User: What is the target here, and where does this nanobody meet it?

Target sequence: MTKPQSEKEITKAIRFVLRTLGIFHWKVWQGLGSVPGVPDIIGIYKGRMLGIEVKTAGGKISKHQQHFIDMIKREGGIAFVARSVQDVVDHLGVKGRFLF

Starting nanobody sequence: DVQLVESGGGLVQPGGSLRLSCAASGFISSINAMGWFRQAPGKEREFIGAIFWRRSFWFYAVSEKGRFTISRDNSKNTLYLQMNSLRPEDTAVYYCAATRRVSLLEEAYDYWGQGTLVTVSS

This is the structural model for those sequences.
Amino acid sequence: MTKPQSEKEITKAIRFVLRTLGIFHWKVWQGLGSVPGVPDIIGIYKGRMLGIEVKTAGGKISKHQQHFIDMIKREGGIAFVARSVQDVVDHLGVKGRFLF
Amino acid sequence: DVQLVESGGGLVQPGGSLRLSCAASGFISSINAMGWFRQAPGKEREFIGAIFWRRSFWFYAVSEKGRFTISRDNSKNTLYLQMNSLRPEDTAVYYCAATRRVSLLEEAYDYWGQGTLVTVSS
Repeated sequence: MTKPQSEKEITKAIRFVLRTLGIFHWKVWQGLGSVPGVPDIIGIYKGRMLGIEVKTAGGKISKHQQHFIDMIKREGGIAFVARSVQDVVDHLGVKGRFLF
Repeated sequence: DVQLVESGGGLVQPGGSLRLSCAASGFISSINAMGWFRQAPGKEREFIGAIFWRRSFWFYAVSEKGRFTISRDNSKNTLYLQMNSLRPEDTAVYYCAATRRVSLLEEAYDYWGQGTLVTVSS
């Protein structure tokens, strides 16, 4: 039985995939002027704001996190919770699969 | 400083199969990924998929419900494209490409073969 992946490990894998797909993004640093619930990864995809909240398999989303996601979506952005690289691929509608 | 040579193209009947090969030579030690593209007449070049060359990690763009399979033989520095259940719309020039960069976007591929023609016709 392998160790469960941490949020940090999942985030690193997601960022690698975003880089291979040429998707502009950055990781949000907490502390300086942070808005509650800001997603872990912010970016731009096909002209739309991208917000990705990273969780472990059993991780729970806070009300602040859900609110931020809802606000991005309401304004025409793309935002979602991702627990894996495949979640990201699926939500972005990218044709293809990553195999490990 | 990297040379890519495709082979295995030709004329095939609908429903047939074909395996394309891409032999890499030259200064290949720092290649990050190799992949397949195709360009049908009058169409833009289309990404089929790629394999990261020195990682246990693959990206495979599914274009036609799993009919195409990409594989490699590291001992021969060769990339393969297995195409099954071929259809007339698969008619195109097929290109092998390689990149030293992390990005798999077409613009990241600095090394390209000359292409091999696949014609699917009765």

Reply: The target is a VRR-NUC domain-containing protein from Thermodesulfobacteriota, possibly just one domain of it. The modelled site combines a helical patch (F16, R19, T20 and L21, followed by loop residue G22) with the C-terminal stretch from V94 to F100, where G96 through L99 form a strand.

The structures and binding effects are all a prediction model's estimates, presumably sensible but never measured. Numbering runs sequentially along each chain and follows no antibody convention.

User: Each step starts from the best design so far, the parent. Step 1 is R54K/R55E/F57A, in the binder's CDR2. What happens?

Reply: The starting design has no reliable placement on the target, so what these residues touch is unknown. The variant ranks lower, and its placement is also uncertain. It exchanges one basic residue for another, reverses a charge and removes an aromatic ring, and those effects cannot be separated.

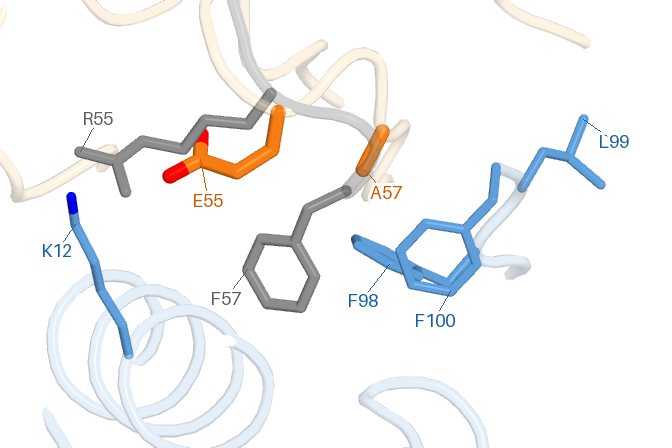
F57A and R55E near target K12, F98, L99 and F100, with the parent laid onto the variant's pose, old side chains in gray, new ones in orange and target residues in blue. Throughout, dashed lines are the polar contacts of just the one model drawn; the text counts only contacts that most of the models share.

User: Step 2 spans CDR2 and CDR3 with R55Y/W58M/S103T. How does it compare?

Reply: The original contacts are again unknown, and the combination is predicted to be damaging. A charge gives way to a phenol ring, tryptophan to a flexible chain and serine to a branched relative, but no dependable pose shows which matters.

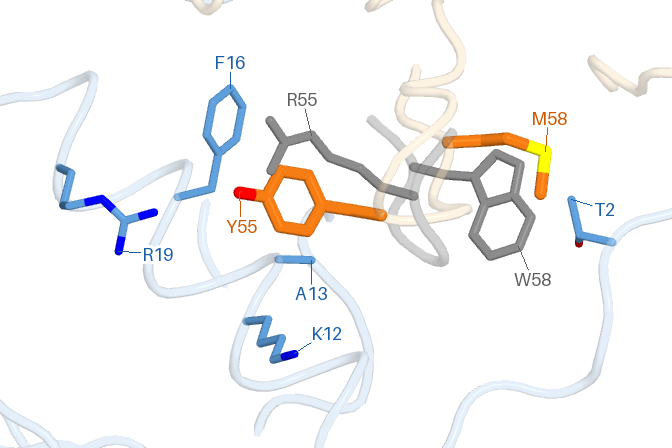
W58M and R55Y with target T2, K12, A13, F16 and R19, the parent overlaid on the variant's pose.

User: What about step 3, S103Y alone?

Reply: Binder S103, in CDR3, has no assignable partner in this parent. Tyrosine ranks lower. The loop may accommodate a large ring poorly, though the model is too uncertain to show a clash.

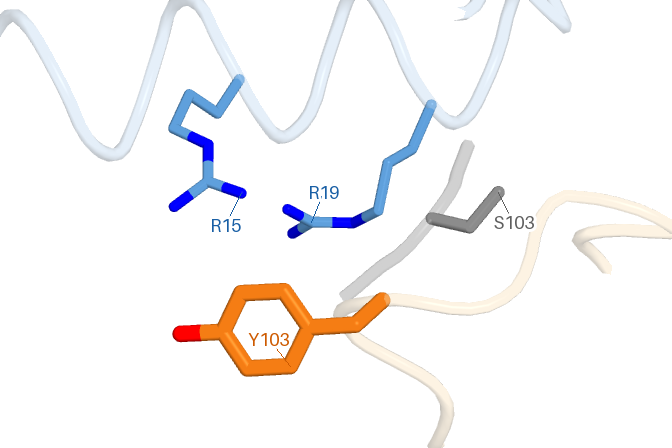
S103Y beside target R15 and R19, the parent overlaid on the variant's pose.

User: Step 4 changes its neighbor with V102S. What is the result?

Reply: With no known contacts for binder V102 to go on, there is only the ranking, which is lower. Replacing a branched, nonpolar side chain with a small polar one might cost useful packing, but the variant has no trustworthy pose to confirm that.

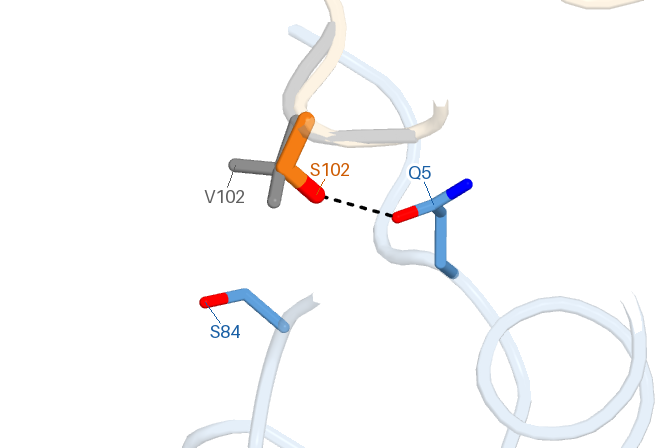
V102S with target Q5 and S84, the parent overlaid on the variant's pose.

User: And R55G, in step 5?

Reply: Binder R55 cannot be placed against the target in this parent. Glycine is predicted to be damaging, and the complex stays unresolved. It both removes the side chain and loosens the CDR2 backbone, and either could contribute.

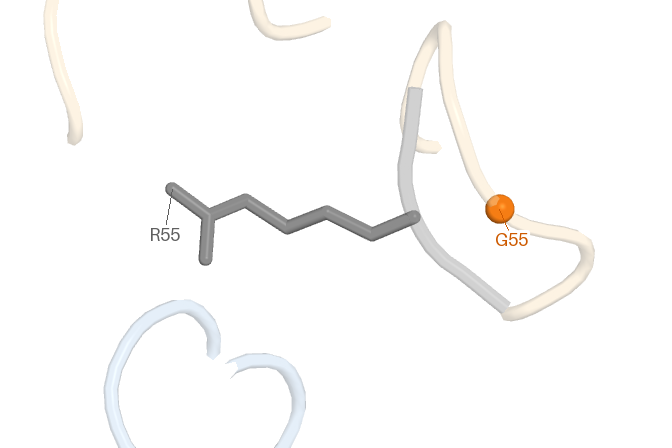
R55G, with the parent overlaid on the variant's pose and no target residue near enough to draw.

User: Step 6 is F52Y/R55I/L105I. How does that fare?

Reply: The partners of binder F52 and R55 in CDR2, and L105 in CDR3, are undefined here. This variant ranks lower. It adds a hydroxyl, removes a charge and moves a branch point, without yielding a pose firm enough to explain the loss.

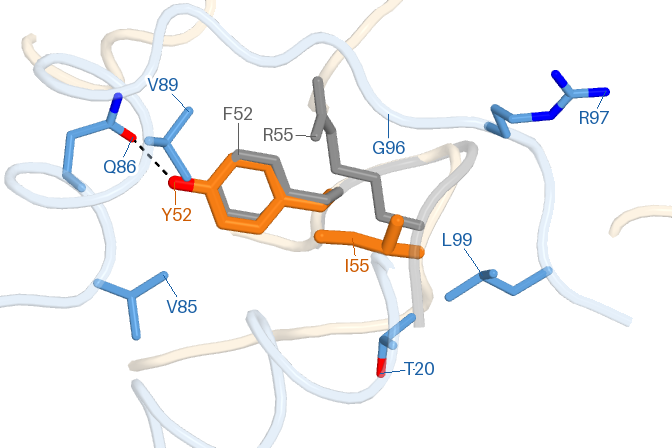
F52Y and R55I with target residues including T20, G96, R97 and L99, the parent overlaid on the variant's pose.

User: Step 7 takes R55I by itself. What does it do?

Reply: It replaces the same unplaced arginine and is predicted to be damaging, again without a reliable pose. Since glycine also ranks lower, arginine's length or charge may supply something that a short hydrophobic side chain cannot. The starting design remains the parent.

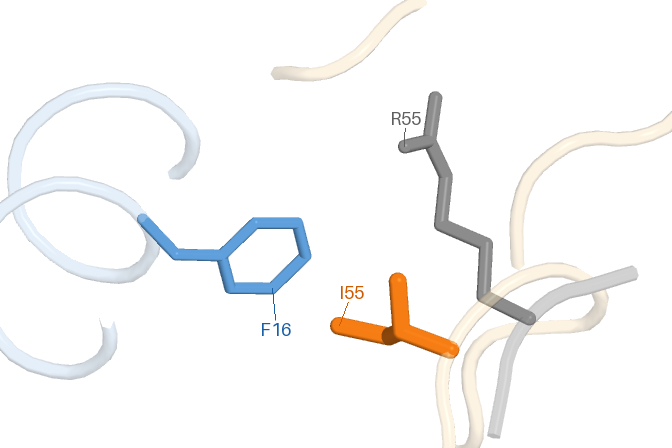
R55I near target F16, the parent overlaid on the variant's pose.

User: Step 8 is W58I, also in CDR2. How does it rank?

Reply: Binder W58 has no established contacts. The variant ranks far higher and becomes the parent, so W58I is carried forward.

The nanobody now has an interpretable pose, with a hydrogen bond between the backbones of binder I58 and target L99. That bond does not use the side chain, so the benefit is probably indirect. Tryptophan's bulky double ring may hinder the close approach of the two backbones.

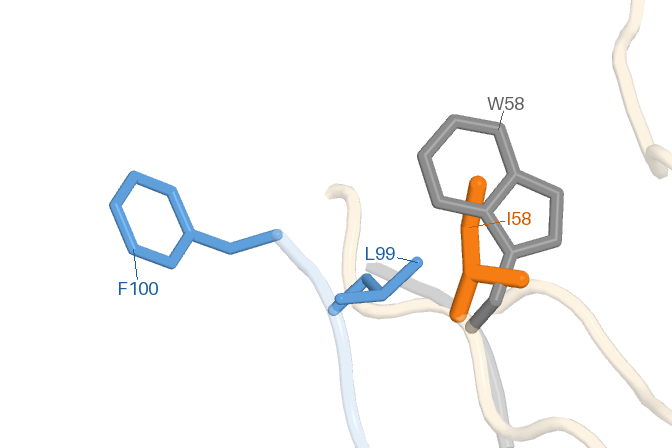
W58I beside target L99 and F100.

User: Step 9 adds R55F/S56M/F59I to that parent. What follows?

Reply: In CDR2, R55 rests against target F16, S56 grazes target L99 and F100, and F59 lies across target G96, R97 and F98. The variant ranks far lower and loses its defined pose. Removing the flat ring of F59 from the target strand is one plausible cause, but the other substitutions could matter as much.

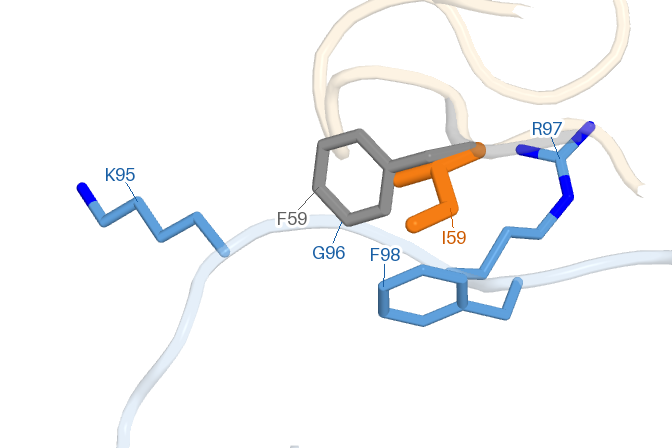
F59I with target K95, G96, R97 and F98, the variant laid onto the parent's pose.

User: What happens with S56G/F59L/L104I in step 10?

Reply: Besides the light contact of S56 and the strand packing of F59, this involves binder L104 in CDR3. It nestles against target T20 and F98, and its backbone hydrogen-bonds to that of T20.

The set is predicted to be strongly damaging, and no new contacts can be trusted. Positions 59 and 104 stay hydrophobic, so their exact shape may matter, although added flexibility from glycine is another explanation.

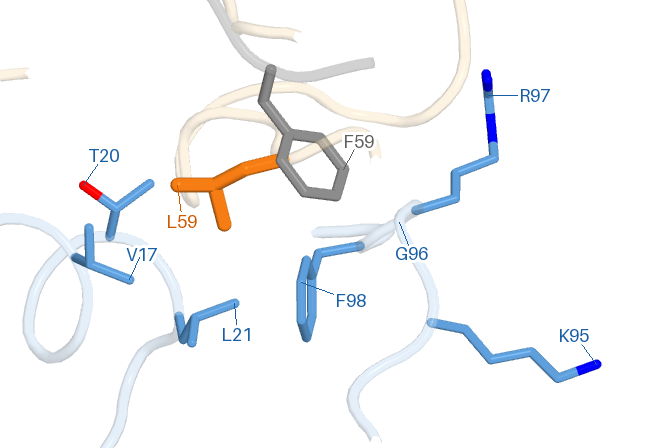
F59L among target V17, T20, L21 and K95 through F98.

User: Step 11 is F57M/S103L/L104F. How does it compare?

Reply: Binder F57 contacts target F16 and F100, S103 only brushes target T20, and L104 bridges target T20 and F98. The ranking falls far below the parent's, and the placement becomes uncertain. Two enlarged CDR3 side chains could crowd the helix, but their effect is entangled with the substitution at 57.

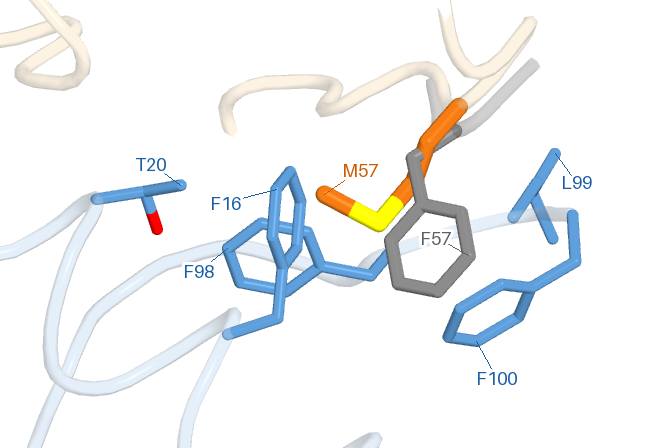
F57M with target F16, T20, F98, L99 and F100.

User: Step 12 changes three CDR2 phenylalanines, F52Y/F57L/F59L. What is predicted?

Reply: Binder F52 sits against target F16 and T20, F57 against target F16 and F100, and F59 along the target strand. Replacing them together is predicted to be severely damaging, with no credible pose left. The leucines may cover less surface, or the new hydroxyl may be awkward to bury. No single substitution can be blamed.

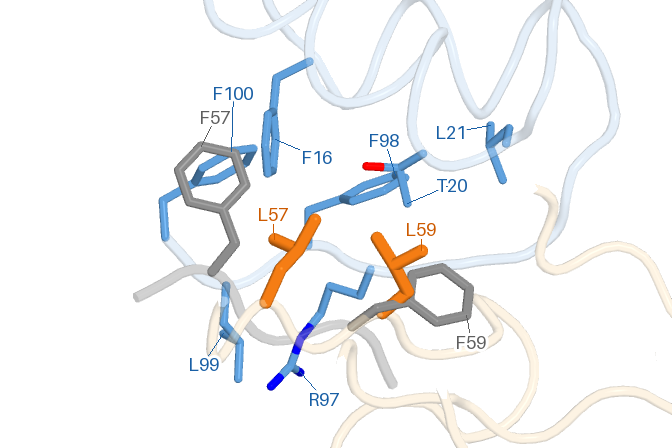
F59L and F57L with target F16, T20, L21 and R97 through F100.

User: What does L104H do in step 13?

Reply: This is the binder leucine that bonds to the backbone of target T20 and touches both T20 and F98. Histidine alone ranks far lower, and the pose is no longer dependable. It could in principle make the same backbone bond, so the likely problem is a polar, flat ring where an aliphatic side chain fits between helix and strand.

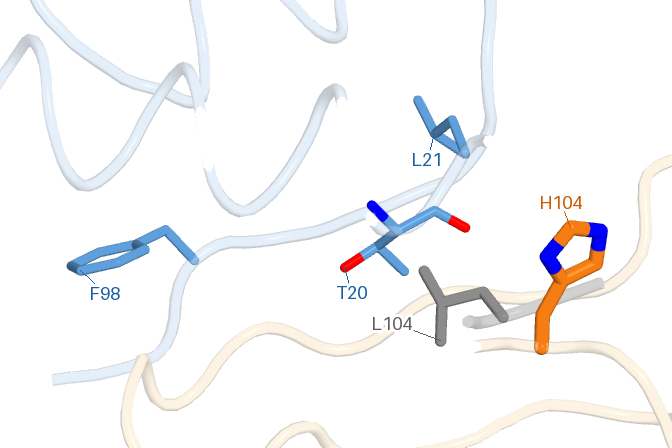
L104H beside target T20, L21 and F98.

User: And step 14, R55Y?

Reply: Binder R55 leans on the ring of target F16. Tyrosine is predicted to be highly damaging, leaving the new contacts unresolved. Arginine can lay its flexible chain and flat cationic tip against an aromatic ring. A need for that combination would fit the lower rankings of glycine and isoleucine, and of the sets containing glutamate or phenylalanine here.

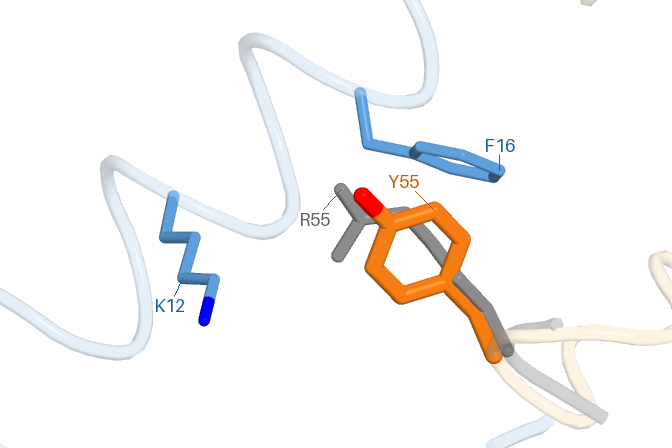
R55Y near target K12 and F16.

User: Step 15 is S56R/F57V/I58Y. How does it fare?

Reply: In the parent's CDR2, S56 skims target L99 and F100, F57 meets target F16 and F100, and I58 makes the backbone bond to target L99. The combination is predicted to be strongly advantageous, and all three substitutions pass into the new parent.

Binder R56 only just reaches L99, V57 still contacts F16 and F100, and Y58 keeps the backbone bond. Such similar contacts do not explain the large gain, and no substitution is isolated. Valine and tyrosine both suit extended backbones, which might help this segment lie along the target strand. Y58 also shows that an aromatic ring is not excluded at that position.

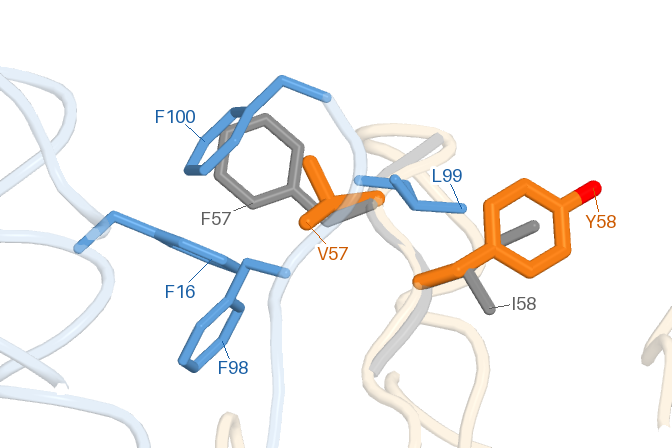
F57V and I58Y with target F16, F98, L99 and F100.

User: Step 16 puts a charge into CDR3 with V102E. What happens?

Reply: Binder V102 lies against target F16 and R19. Glutamate is predicted to be tolerated: it ranks about the same, and the parent keeps valine. E102 retains the F16 contact and forms a salt bridge with R19. The cost of taking water away from the charged groups may offset their attraction, so an added salt bridge need not improve a design.

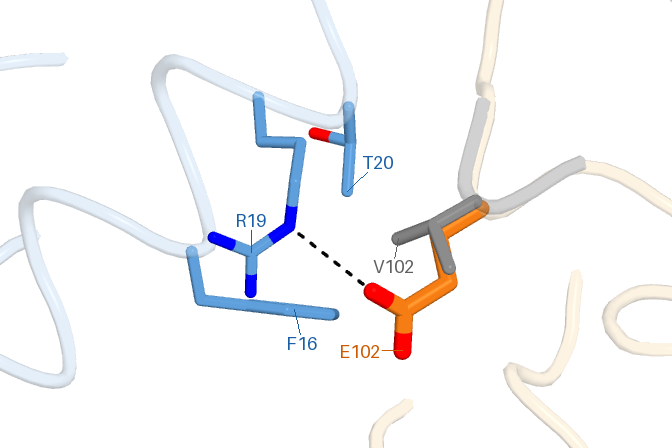
V102E beside target F16, R19 and T20.

User: What about Y58M/L104S/L105S in step 17?

Reply: Binder Y58 bonds to the backbone of target L99, L104 engages target T20 and F98, and L105 rests on target L21. The variant ranks far lower and cannot be placed with confidence. The serines remove much of CDR3's nonpolar contact surface, a likely cost given the result for L104H, though Y58M may contribute.

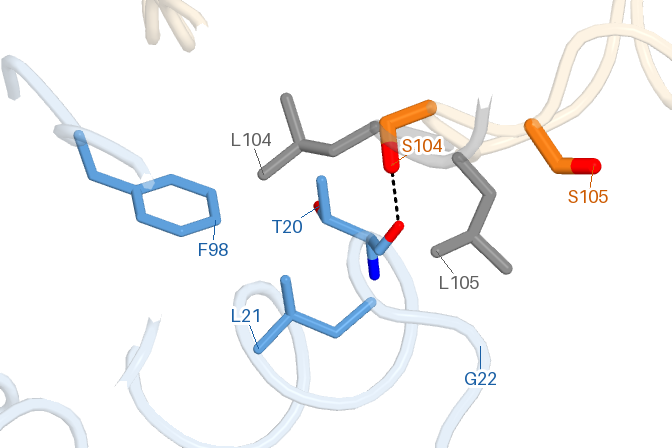
L104S and L105S with target T20, L21, G22 and F98.

User: Which design ranks highest overall?

Reply: The step 15 design, which differs from the start by S56R/F57V/W58Y. It ranks far higher than the start, and its interface is predicted with moderate confidence.

Its sequence: DVQLVESGGGLVQPGGSLRLSCAASGFISSINAMGWFRQAPGKEREFIGAIFWRRRVYFYAVSEKGRFTISRDNSKNTLYLQMNSLRPEDTAVYYCAATRRVSLLEEAYDYWGQGTLVTVSS

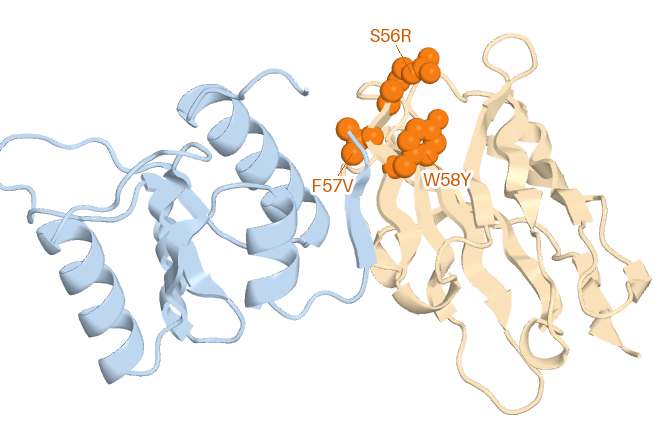
The whole final complex, with the target pale blue, the binder pale orange and the side chains of S56R/F57V/W58Y as orange spheres.

User: What does this target want from a binder?

Reply: The predictions favor backbone pairing along the target's C-terminal stretch, together with largely nonpolar packing against its helix. Binder Y58 and framework residues Y60 and V62 hydrogen-bond to the backbones of target L99, R97 and K95, respectively, while binder F59 covers target V94 and G96 through F98. Binder F52, R55, V57 and V102 gather around target F16. Binder L104 links target T20 and F98, and L105 covers target L21.

The clearest preferences come from single substitutions in the binder: arginine at 55, despite its closeness to the like charge of target R19, leucine over histidine at 104, and isoleucine over tryptophan at 58. Tyrosine at 58 is favored in company with R56 and V57. Position 102 accepts valine or glutamate. Keeping the rings at 52 and 59 and the leucine at 105 looks prudent, although that evidence comes from combined substitutions.

The predictions argue against tryptophan at 58, replacing R55, and polar residues in place of the CDR3 leucines. In the starting background, they also disfavor serine at 102 and tyrosine at 103.